The site on this archaeal peptidylprolyl isomerase posed a mixed chemical problem. Nonpolar side chains, which favor burial, lay close to charged and polar groups, which are costly to strip of water unless a partner replaces it. A nanobody (VHH) of 114 residues was varied against this surface, and each variant was compared with the best design up to that point, called the current lead. All structures and binding outcomes were computed rather than measured.

Target sequence: MNKLISAEASHILVASKGEAVTIRNHIINAKKPLKEFEKRARKHSTCPSARRGGDLGKFGKGQMAAGFEIAVKKMEVGTVSEPVKTRYGHHLIWLHSRID

Starting nanobody sequence: DVQLQESGGGLVQAGGSLRLSCAASGSTSDIYIMGWWRQAPGKEREFVARILWDGDTKLADSVKGRFTISIDSAENTLALQMNRLKPEDTAVYYCFAKSAGQYWGQGTQVTVSS

Structure prediction before any mutation:
């Protein structure tokens, strides 16, 4: 797996894995999954990015927790991840773009 | 959209202390990282410390045990307490904030004389 240079992503951060699984199920079954992702981020995410639908903007190597970065390296662009645990809780990640 | 203003830099003898402050204004409610980077003449800008919205901190190995990062949420200010300063800490220190965008202050000079 090649070195990550940068990525642009959104996330939803929640305390429990069960909540993350439930939210992900709503997103993947929605008519417009990205819109649903943004809605769920505003409602549920504990990160300040919740105010912007979970938008983290563009970030480089080392700016995010290691588990988050590992997940981003493996994801297909335009998809939502399985729940990703970090010391901050459980993330659902939507990958908008990646530069390797 | 976010304005950052550093203060507290200056000249100090080796072994001394300084406290840097960074006031953030504008659209600050969605910032999820704040921190400090520094740049010595002829060197690349390097990470010093950062703090997340939930209070979690990280410091560069070169400053661990000497520097402390904190936020005064009532005054919306970021601080860097720098103790036991060394000549190698001489640099321009930049406040950094991240939301969907990335924001930098203009920098404040810290000079540590032997």
């Amino acid at each position: 797996m090649n070195k990550l240079i940068s990525a642009e992503a959104s996330h939803i951060l929640v305390a429990s894995k069960g909540e993350a699984v439930t939210i992900r199920n709503h997103i993947i079954n929605a008519k417009k999954p990205l819109k649903e992702f943004e809605k769920r981020a505003r409602k549920h995410s504990t990160c300040p990015s919740a105010r912007r639908g979970g938008d983290l903007g563009k970030f480089g190597k080392g700016q995010m927790a290691a588990g988050f970065e590992i997940a981003v390296k493996k994801m297909e662009v335009g998809t939502v991840s399985e729940p990703v645990k970090t010391r901050y809780g459980h993330h659902l990640i939507w990958l908008h773009s990646r530069i390797d | 959209d976010v304005q950052l203003q550093e203060s507290g830099g200056g000249l100090v003898q080796a072994g001394g202390s300084l406290r840097l402050s960074c006031a953030a204004s504008g659209s600050t409610s969605d910032i999820y990282i704040m921190g400090w980077w520094r740049q010595a003449p002829g060197k690349e800008r390097e990470f010093v410390a950062r703090i997340l919205w939930d209070g979690d901190t990280k410091l560069a190995d070169s400053v661990k045990g000497r520097f402390t990062i904190s936020i005064d949420s009532a005054e919306n200010t970021l601080a860097l307490q720098m103790n036991r300063l060394k000549p190698e800490d001489t640099a321009v220190y930049y406040c950094f904030a991240k939301s969907a965008g990335q924001y930098w202050g203009q920098g404040t000079q810290v000079t540590v004389s032997s």

Numbering runs sequentially along each chain, not by an antibody scheme, and all mutations were in the binder. The site comprised helical residues (Pro48, Arg51, Arg52), strand residues (Leu13, Leu56 to Phe59) and loop residues (Cys47, Gly62 to Ala65, Tyr88) of the target.

## Variant 1: Leu52 and Lys98

The first variant combined p.Leu52Phe in CDR2 with p.Lys98Arg in CDR3. Leu52 had packed against target Tyr88, while Lys98 had hydrogen-bonded to the backbone of target Leu56 and Lys58 and rested on Phe59. The pair was predicted to be deleterious, and the starting design remained the lead. No reliable binding pose emerged. Both replacements preserved chemical class but added bulk, so either may have fitted poorly.

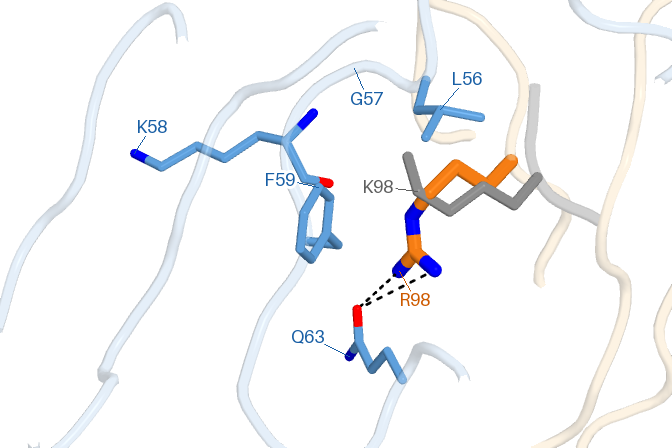
The p.Lys98Arg mutation near target Leu56, Lys58 and Phe59, with the old side chain gray, the new one orange and target residues blue. Only one of the repeated predictions is pictured each time, with dashes for its possible hydrogen bonds; some don't hold up in repeat predictions, and the text doesn't count them.

## Variant 2: Ile31, Tyr32 and Ala100

This variant carried p.Ile31Tyr and p.Tyr32Trp in CDR1, and p.Ala100Val in CDR3. Tyr32 had packed against target Cys47, Pro48, Leu56 and Met64 and hydrogen-bonded to the Leu56 backbone. Ile31 had only grazed target Pro48, and Ala100 had lightly brushed target Arg52 and Asp55 to Lys58. The combination was predicted to be strongly deleterious and could not be placed with confidence. Every side chain grew, making crowding plausible, although no single mutation could be blamed.

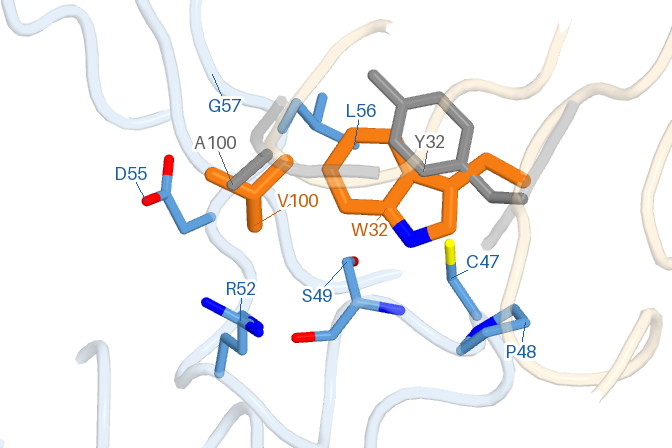
The p.Tyr32Trp and p.Ala100Val mutations, laid onto the earlier design's pose, near target Cys47, Pro48, Arg52 and Leu56.

## Variant 3: Tyr32

The single mutation p.Tyr32Asp replaced the ring lying against target Cys47, Pro48, Leu56 and Met64 with a short acid. It was predicted to be strongly deleterious, leaving no dependable pose. Aspartate probably could neither fill the nonpolar space nor reach the backbone partner of tyrosine, and its charge would be expensive to bury there.

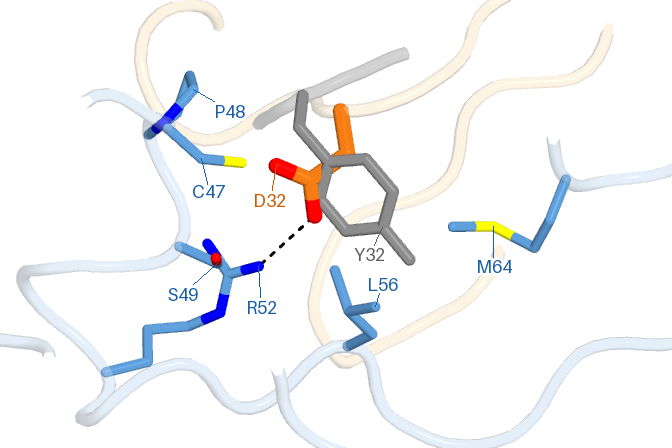
The p.Tyr32Asp mutation among target Cys47, Pro48, Leu56 and Met64.

## Variant 4: Tyr32 and Arg50

Here p.Tyr32Glu was paired with p.Arg50Thr in CDR2. Tyr32 had supplied nonpolar packing and a backbone hydrogen bond, whereas Arg50 had made only marginal contact with target Tyr88. The predicted effect was strongly deleterious, and the binding orientation became uncertain. Glutamate reaches farther than aspartate but likely shared its mismatch with the nonpolar patch. Any contribution from position 50 was unresolved.

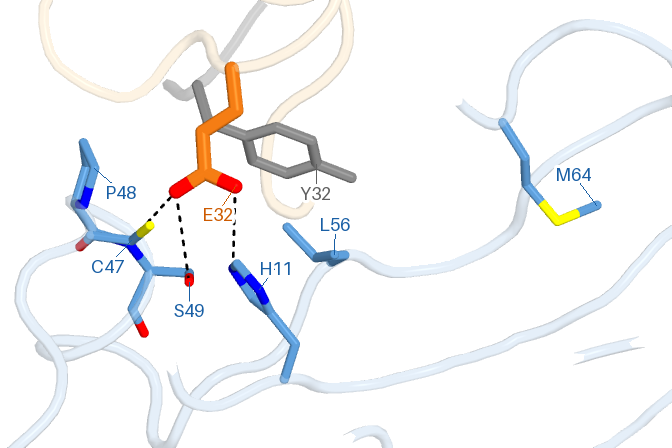
The p.Tyr32Glu mutation with target Cys47, Pro48, Leu56 and Met64.

## Variant 5: Asp30, Asp54 and Asp56

Three binder aspartates changed through p.Asp30Tyr, p.Asp54Glu and p.Asp56Tyr. Asp30 in CDR1 had packed and formed a salt bridge with target Arg52. In CDR2, Asp54 had grazed target Tyr88, while Asp56 had packed and hydrogen-bonded with that tyrosine and paired with target Arg87. Together the mutations were predicted to be strongly deleterious, with no credible pose. Exchanging arginine-paired acids for large rings may have cost both charge complementarity and fit.

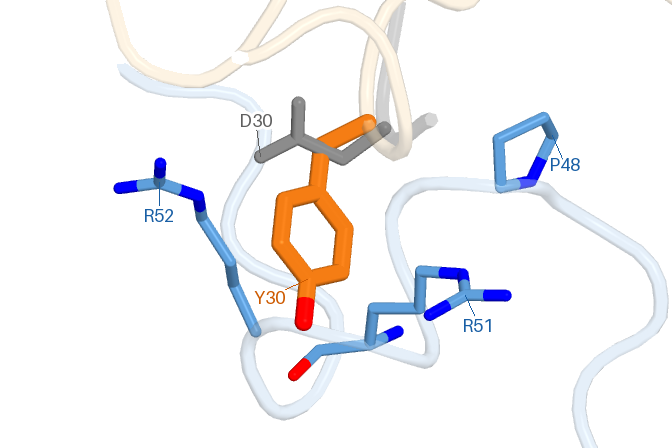
The p.Asp30Tyr mutation, laid onto the earlier design's pose, beside target Pro48, Arg51 and Arg52.

## Variant 6: Asp30 and Tyr32

The mutations p.Asp30Ser and p.Tyr32Glu altered two CDR1 contacts, the salt bridge to target Arg52 and the aromatic packing around target Pro48 and Leu56. This variant was predicted to be strongly deleterious, and no convincing complex was obtained. An acid at position 32 could have accounted for the result, so little was learned about serine at position 30.

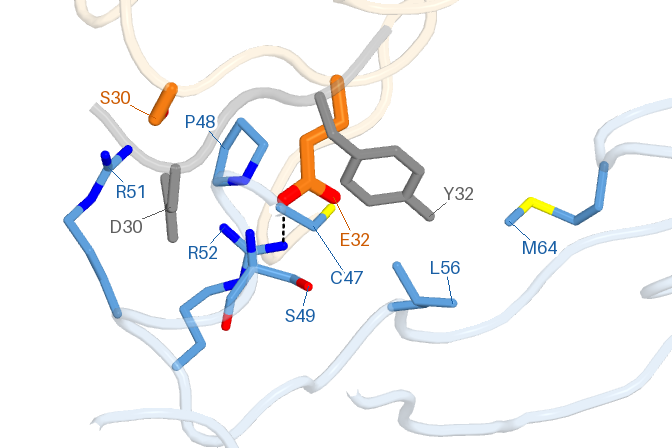
The p.Tyr32Glu and p.Asp30Ser mutations near target Cys47, Pro48, Arg52 and Leu56.

## Variant 7: Trp53

In CDR2, p.Trp53Phe reduced the size of a ring that had packed against target Leu13, Cys47 and Pro48. The mutation was predicted to be neutral and was not carried forward. Phenylalanine contacted the same residues, suggesting that a smaller nonpolar ring sufficed and that the indole nitrogen was dispensable.

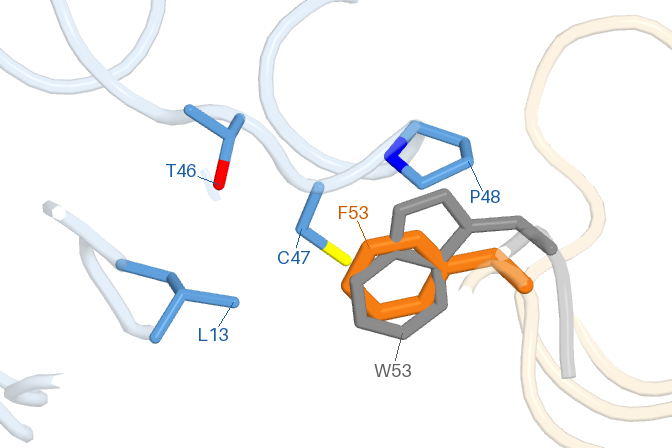
The p.Trp53Phe mutation beside target Leu13, Cys47 and Pro48.

## Variant 8: Tyr32 and Ala100

This variant joined p.Tyr32Leu to p.Ala100His. Tyr32 had packed against and hydrogen-bonded to target Leu56, and Ala100 had lain in slight contact with the same strand. The prediction was strongly deleterious, with the pose left undetermined. Leucine retained nonpolar character but lacked the flat ring and hydroxyl, so hydrophobicity alone may have been insufficient. Histidine could also have crowded the strand.

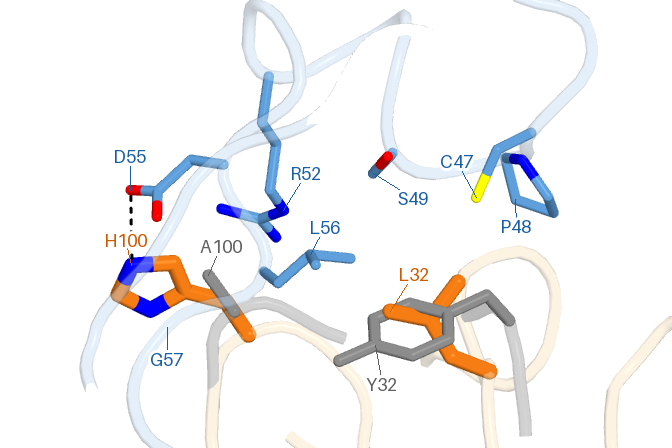
The p.Tyr32Leu and p.Ala100His mutations near target Cys47, Pro48, Asp55 and Leu56.

## Variant 9: Trp53, Asp54 and Phe96

The mutations p.Trp53Phe and p.Asp54Tyr in CDR2 accompanied p.Phe96Leu in CDR3. Trp53 had covered target Leu13, Cys47 and Pro48, while Asp54 and Phe96 had only skimmed target Tyr88 and Gln63, respectively. The set was predicted to be strongly deleterious and yielded no trustworthy pose. Because p.Trp53Phe alone had been neutral, the cause more likely lay at position 54 or 96, though their sparse contacts did not explain it.

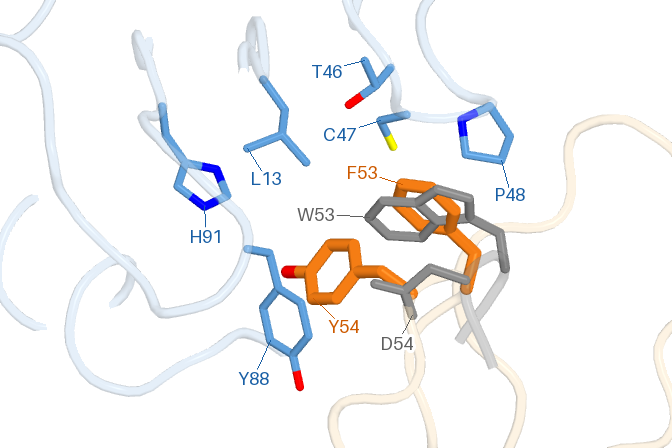
The p.Trp53Phe and p.Asp54Tyr mutations near target Leu13, Cys47, Pro48 and Tyr88.

## Variant 10: Asp30 and Phe96

Next, p.Asp30Ser was combined with p.Phe96Tyr. Asp30 had formed a salt bridge with target Arg52, and Phe96 had scarcely reached target Gln63. The pair was predicted to be beneficial and became the current lead. Ser30 still packed against Arg52 without the salt bridge, and Tyr96 hydrogen-bonded to Gln63, while binder Lys98 lost its packing on target Phe59. The added hydroxyl may have outweighed these losses, but neither mutation was tested alone.

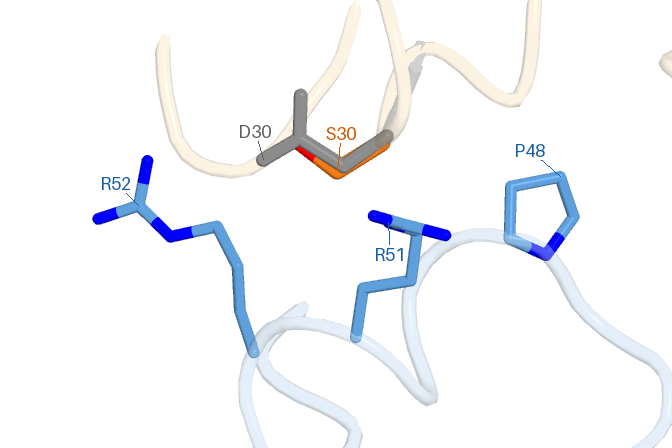
The p.Asp30Ser mutation beside target Pro48, Arg51 and Arg52.

## Variant 11: Ile31 and Trp53

The mutations p.Ile31Val and p.Trp53Phe trimmed two nonpolar side chains. Ile31 had grazed target Pro48, and Trp53 had packed against target Leu13, Cys47 and Pro48. Their joint effect was predicted to be neutral, so the lead was unchanged. Val31 remained peripheral, and Phe53 kept Cys47 and Pro48 but not Leu13. A modest loss of bulk thus appeared tolerable at both positions.

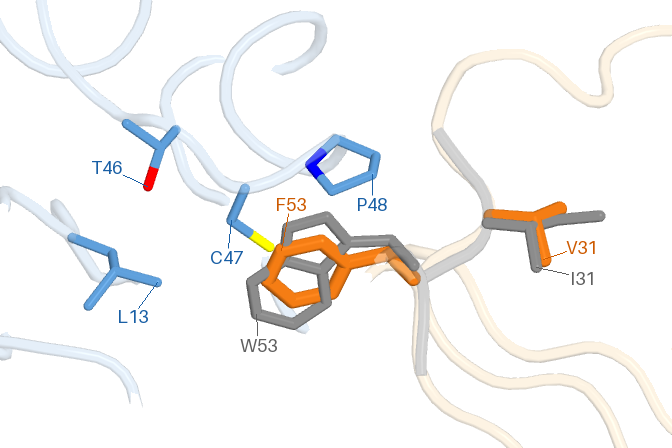
The p.Trp53Phe and p.Ile31Val mutations with target Leu13, Cys47 and Pro48.

## Variant 12: Tyr32, Tyr96 and Ser99

This variant contained p.Tyr32Leu, p.Tyr96Thr and p.Ser99Val. Tyr32 had occupied the nonpolar patch, Tyr96 had hydrogen-bonded to target Gln63, and Ser99 in CDR3 had lightly touched target Leu56. A strongly deleterious effect was predicted, and no pose was well supported. Shortening both tyrosines probably removed packing and put their hydrogen-bond partners out of reach. The effect of valine could not be separated.

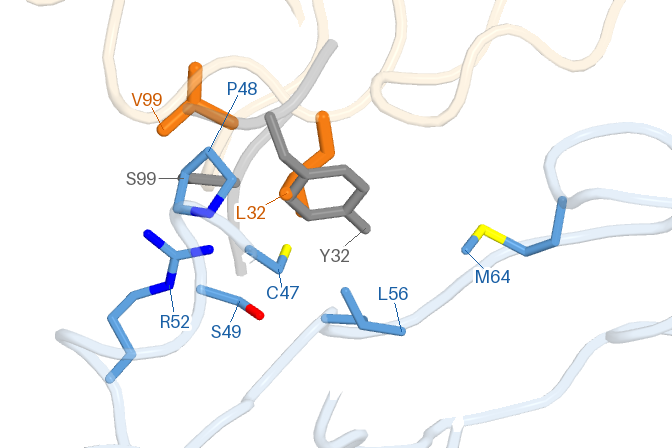
The p.Tyr32Leu and p.Ser99Val mutations near target Cys47, Pro48, Arg52 and Leu56.

## Variant 13: Lys98 and Gln102

CDR3 received p.Lys98Trp and p.Gln102Ser. Lys98 had hydrogen-bonded to the backbone of target Leu56 and Lys58, whereas Gln102 had only brushed target Lys58 and Gln63. The variant was predicted to be strongly deleterious and lacked a reliable pose. Together with the earlier arginine variant, this suggested that the strand preferred a slender, flexible hydrogen-bond donor, although both tests included a second mutation.

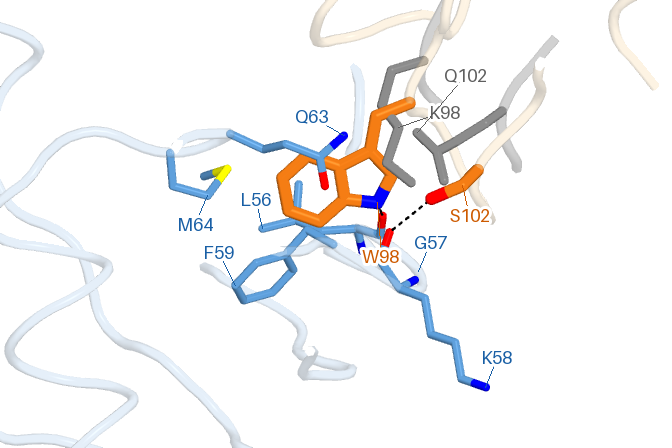
The p.Lys98Trp and p.Gln102Ser mutations near target Leu56, Lys58, Phe59 and Gln63.

## Variant 14: Trp53, Asp54 and Gly101

Here p.Trp53Phe and p.Asp54Glu were combined with p.Gly101Arg in CDR3. Trp53 had packed against target Leu13, Cys47 and Pro48, Asp54 had grazed target Tyr88, and Gly101 had made no persistent contact. The combination was predicted to be beneficial, and all three mutations entered the lead.

Phe53 preserved the packing, the longer Glu54 lay against Tyr88, and Arg101 still had no stable partner. Elsewhere, binder Ile33 packed on target Gln63, binder Arg50 hydrogen-bonded to the Gln63 backbone, and binder Lys98 regained target Phe59, while binder Leu52 left Tyr88. The gain may have reflected a small reseating of the interface and could not be assigned to one mutation.

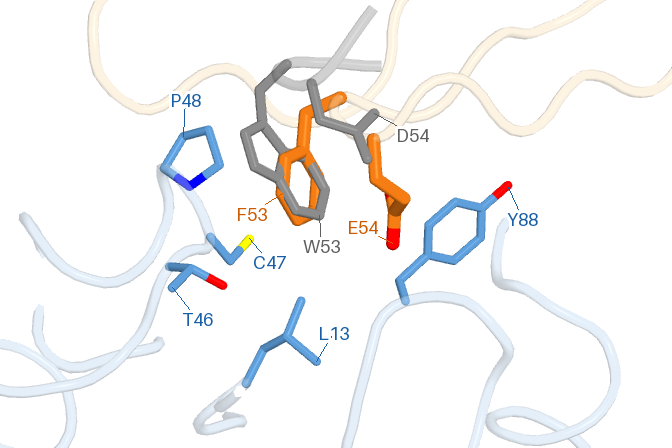
The p.Trp53Phe and p.Asp54Glu mutations beside target Leu13, Cys47, Pro48 and Tyr88.

## Variant 15: Ser99

The single mutation p.Ser99Asp introduced an acid where serine had made slight contact with target Leu56. It was predicted to be beneficial and was retained in the lead. Asp99 formed a salt bridge with target Arg52, and binder Arg50 gained packing on target Gln63. The likely explanation was that CDR3 now supplied the countercharge that Arg52 had lacked since p.Asp30Ser.

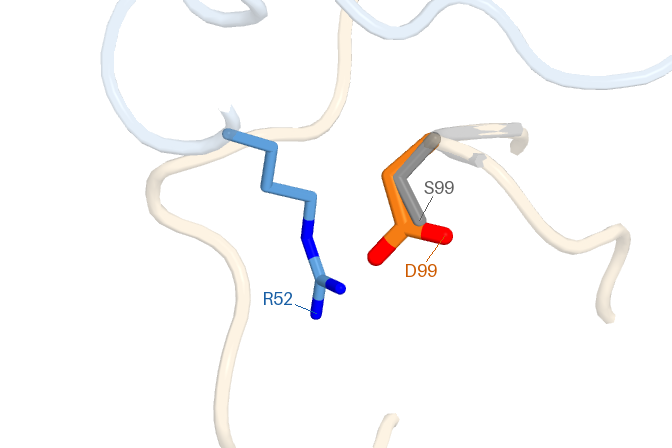
The p.Ser99Asp mutation with target Arg52.

## Variant 16: Phe53

The mutation p.Phe53Tyr added a hydroxyl to the ring packed against target Leu13, Cys47 and Pro48. This was predicted to be deleterious, and phenylalanine stayed. Tyr53 retained Cys47 and Pro48 but lost Leu13. Since that contact had also lapsed in a neutral variant, the cost more plausibly came from placing an unpartnered hydroxyl in nonpolar surroundings.

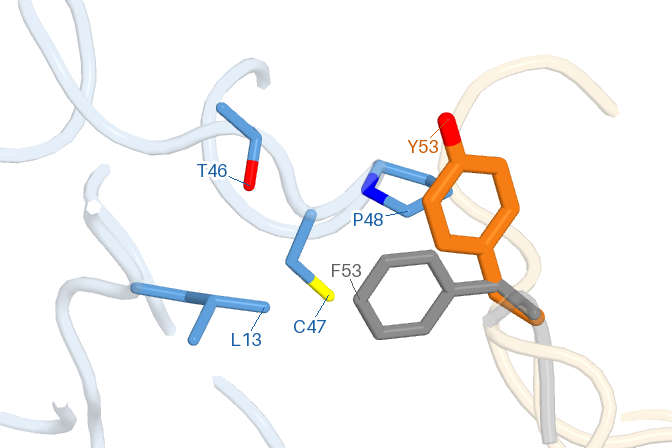
The p.Phe53Tyr mutation beside target Leu13, Cys47 and Pro48.

## Variant 17: Tyr32 and Asp99

The mutations p.Tyr32Thr and p.Asp99Gln replaced the ring on target Cys47, Pro48, Leu56 and Met64 and the acid paired with target Arg52. They were predicted to be strongly deleterious, gave no dependable pose and were not kept. Threonine was probably too short to substitute for tyrosine, and uncharged glutamine could not form a salt bridge.

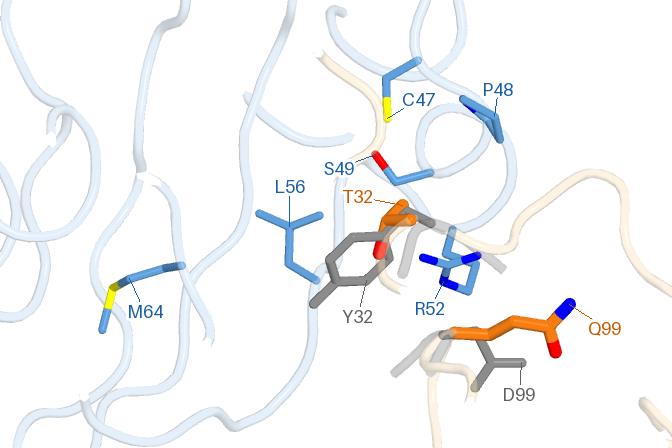
The p.Tyr32Thr and p.Asp99Gln mutations near target Cys47, Pro48, Arg52 and Leu56.

## Final design and site preferences

The best design was variant 15, which carried p.Asp30Ser, p.Trp53Phe, p.Asp54Glu, p.Phe96Tyr, p.Ser99Asp and p.Gly101Arg. It was predicted to bind far better than the starting nanobody, with a confidently modelled interface.

Final sequence: DVQLQESGGGLVQAGGSLRLSCAASGSTSSIYIMGWWRQAPGKEREFVARILFEGDTKLADSVKGRFTISIDSAENTLALQMNRLKPEDTAVYYCYAKDARQYWGQGTQVTVSS

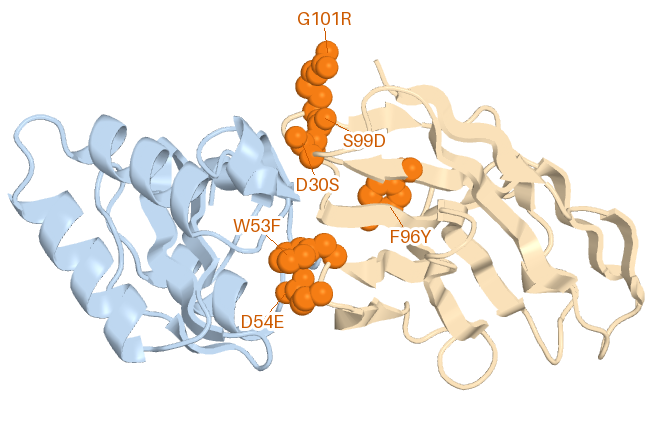
The final complex, with the target pale blue, the binder pale orange and side chains that differ from the start shown as orange spheres.

In the final model, binder Ser29 and Ser30 lay against target Arg51 and Arg52. Binder Arg50 hydrogen-bonded to the target backbone from Gly62 to Met64, and binder Leu52 packed on target Met64 and Ala65. Binder Glu54 and Asp56 flanked target Tyr88. The earlier Tyr96 hydrogen bond and Asp56 salt bridge were not among the final contacts, so their lasting importance was uncertain.

The predictions most consistently favored tyrosine at binder position 32, combining aromatic packing on target Cys47, Pro48, Leu56 and Met64 with a backbone hydrogen bond. They also favored phenylalanine or tryptophan at 53 over target Leu13, Cys47 and Pro48, and aspartate at 99 opposite target Arg52. On less direct evidence, they supported lysine at 98 along the target strand and a small, polar serine at 30, tyrosine at 96 and glutamate at 54. They disfavored an acid at 32 and tyrosine at 53 and, in combined variants only, every other replacement tried at 32 and bulkier side chains at 98 or 100.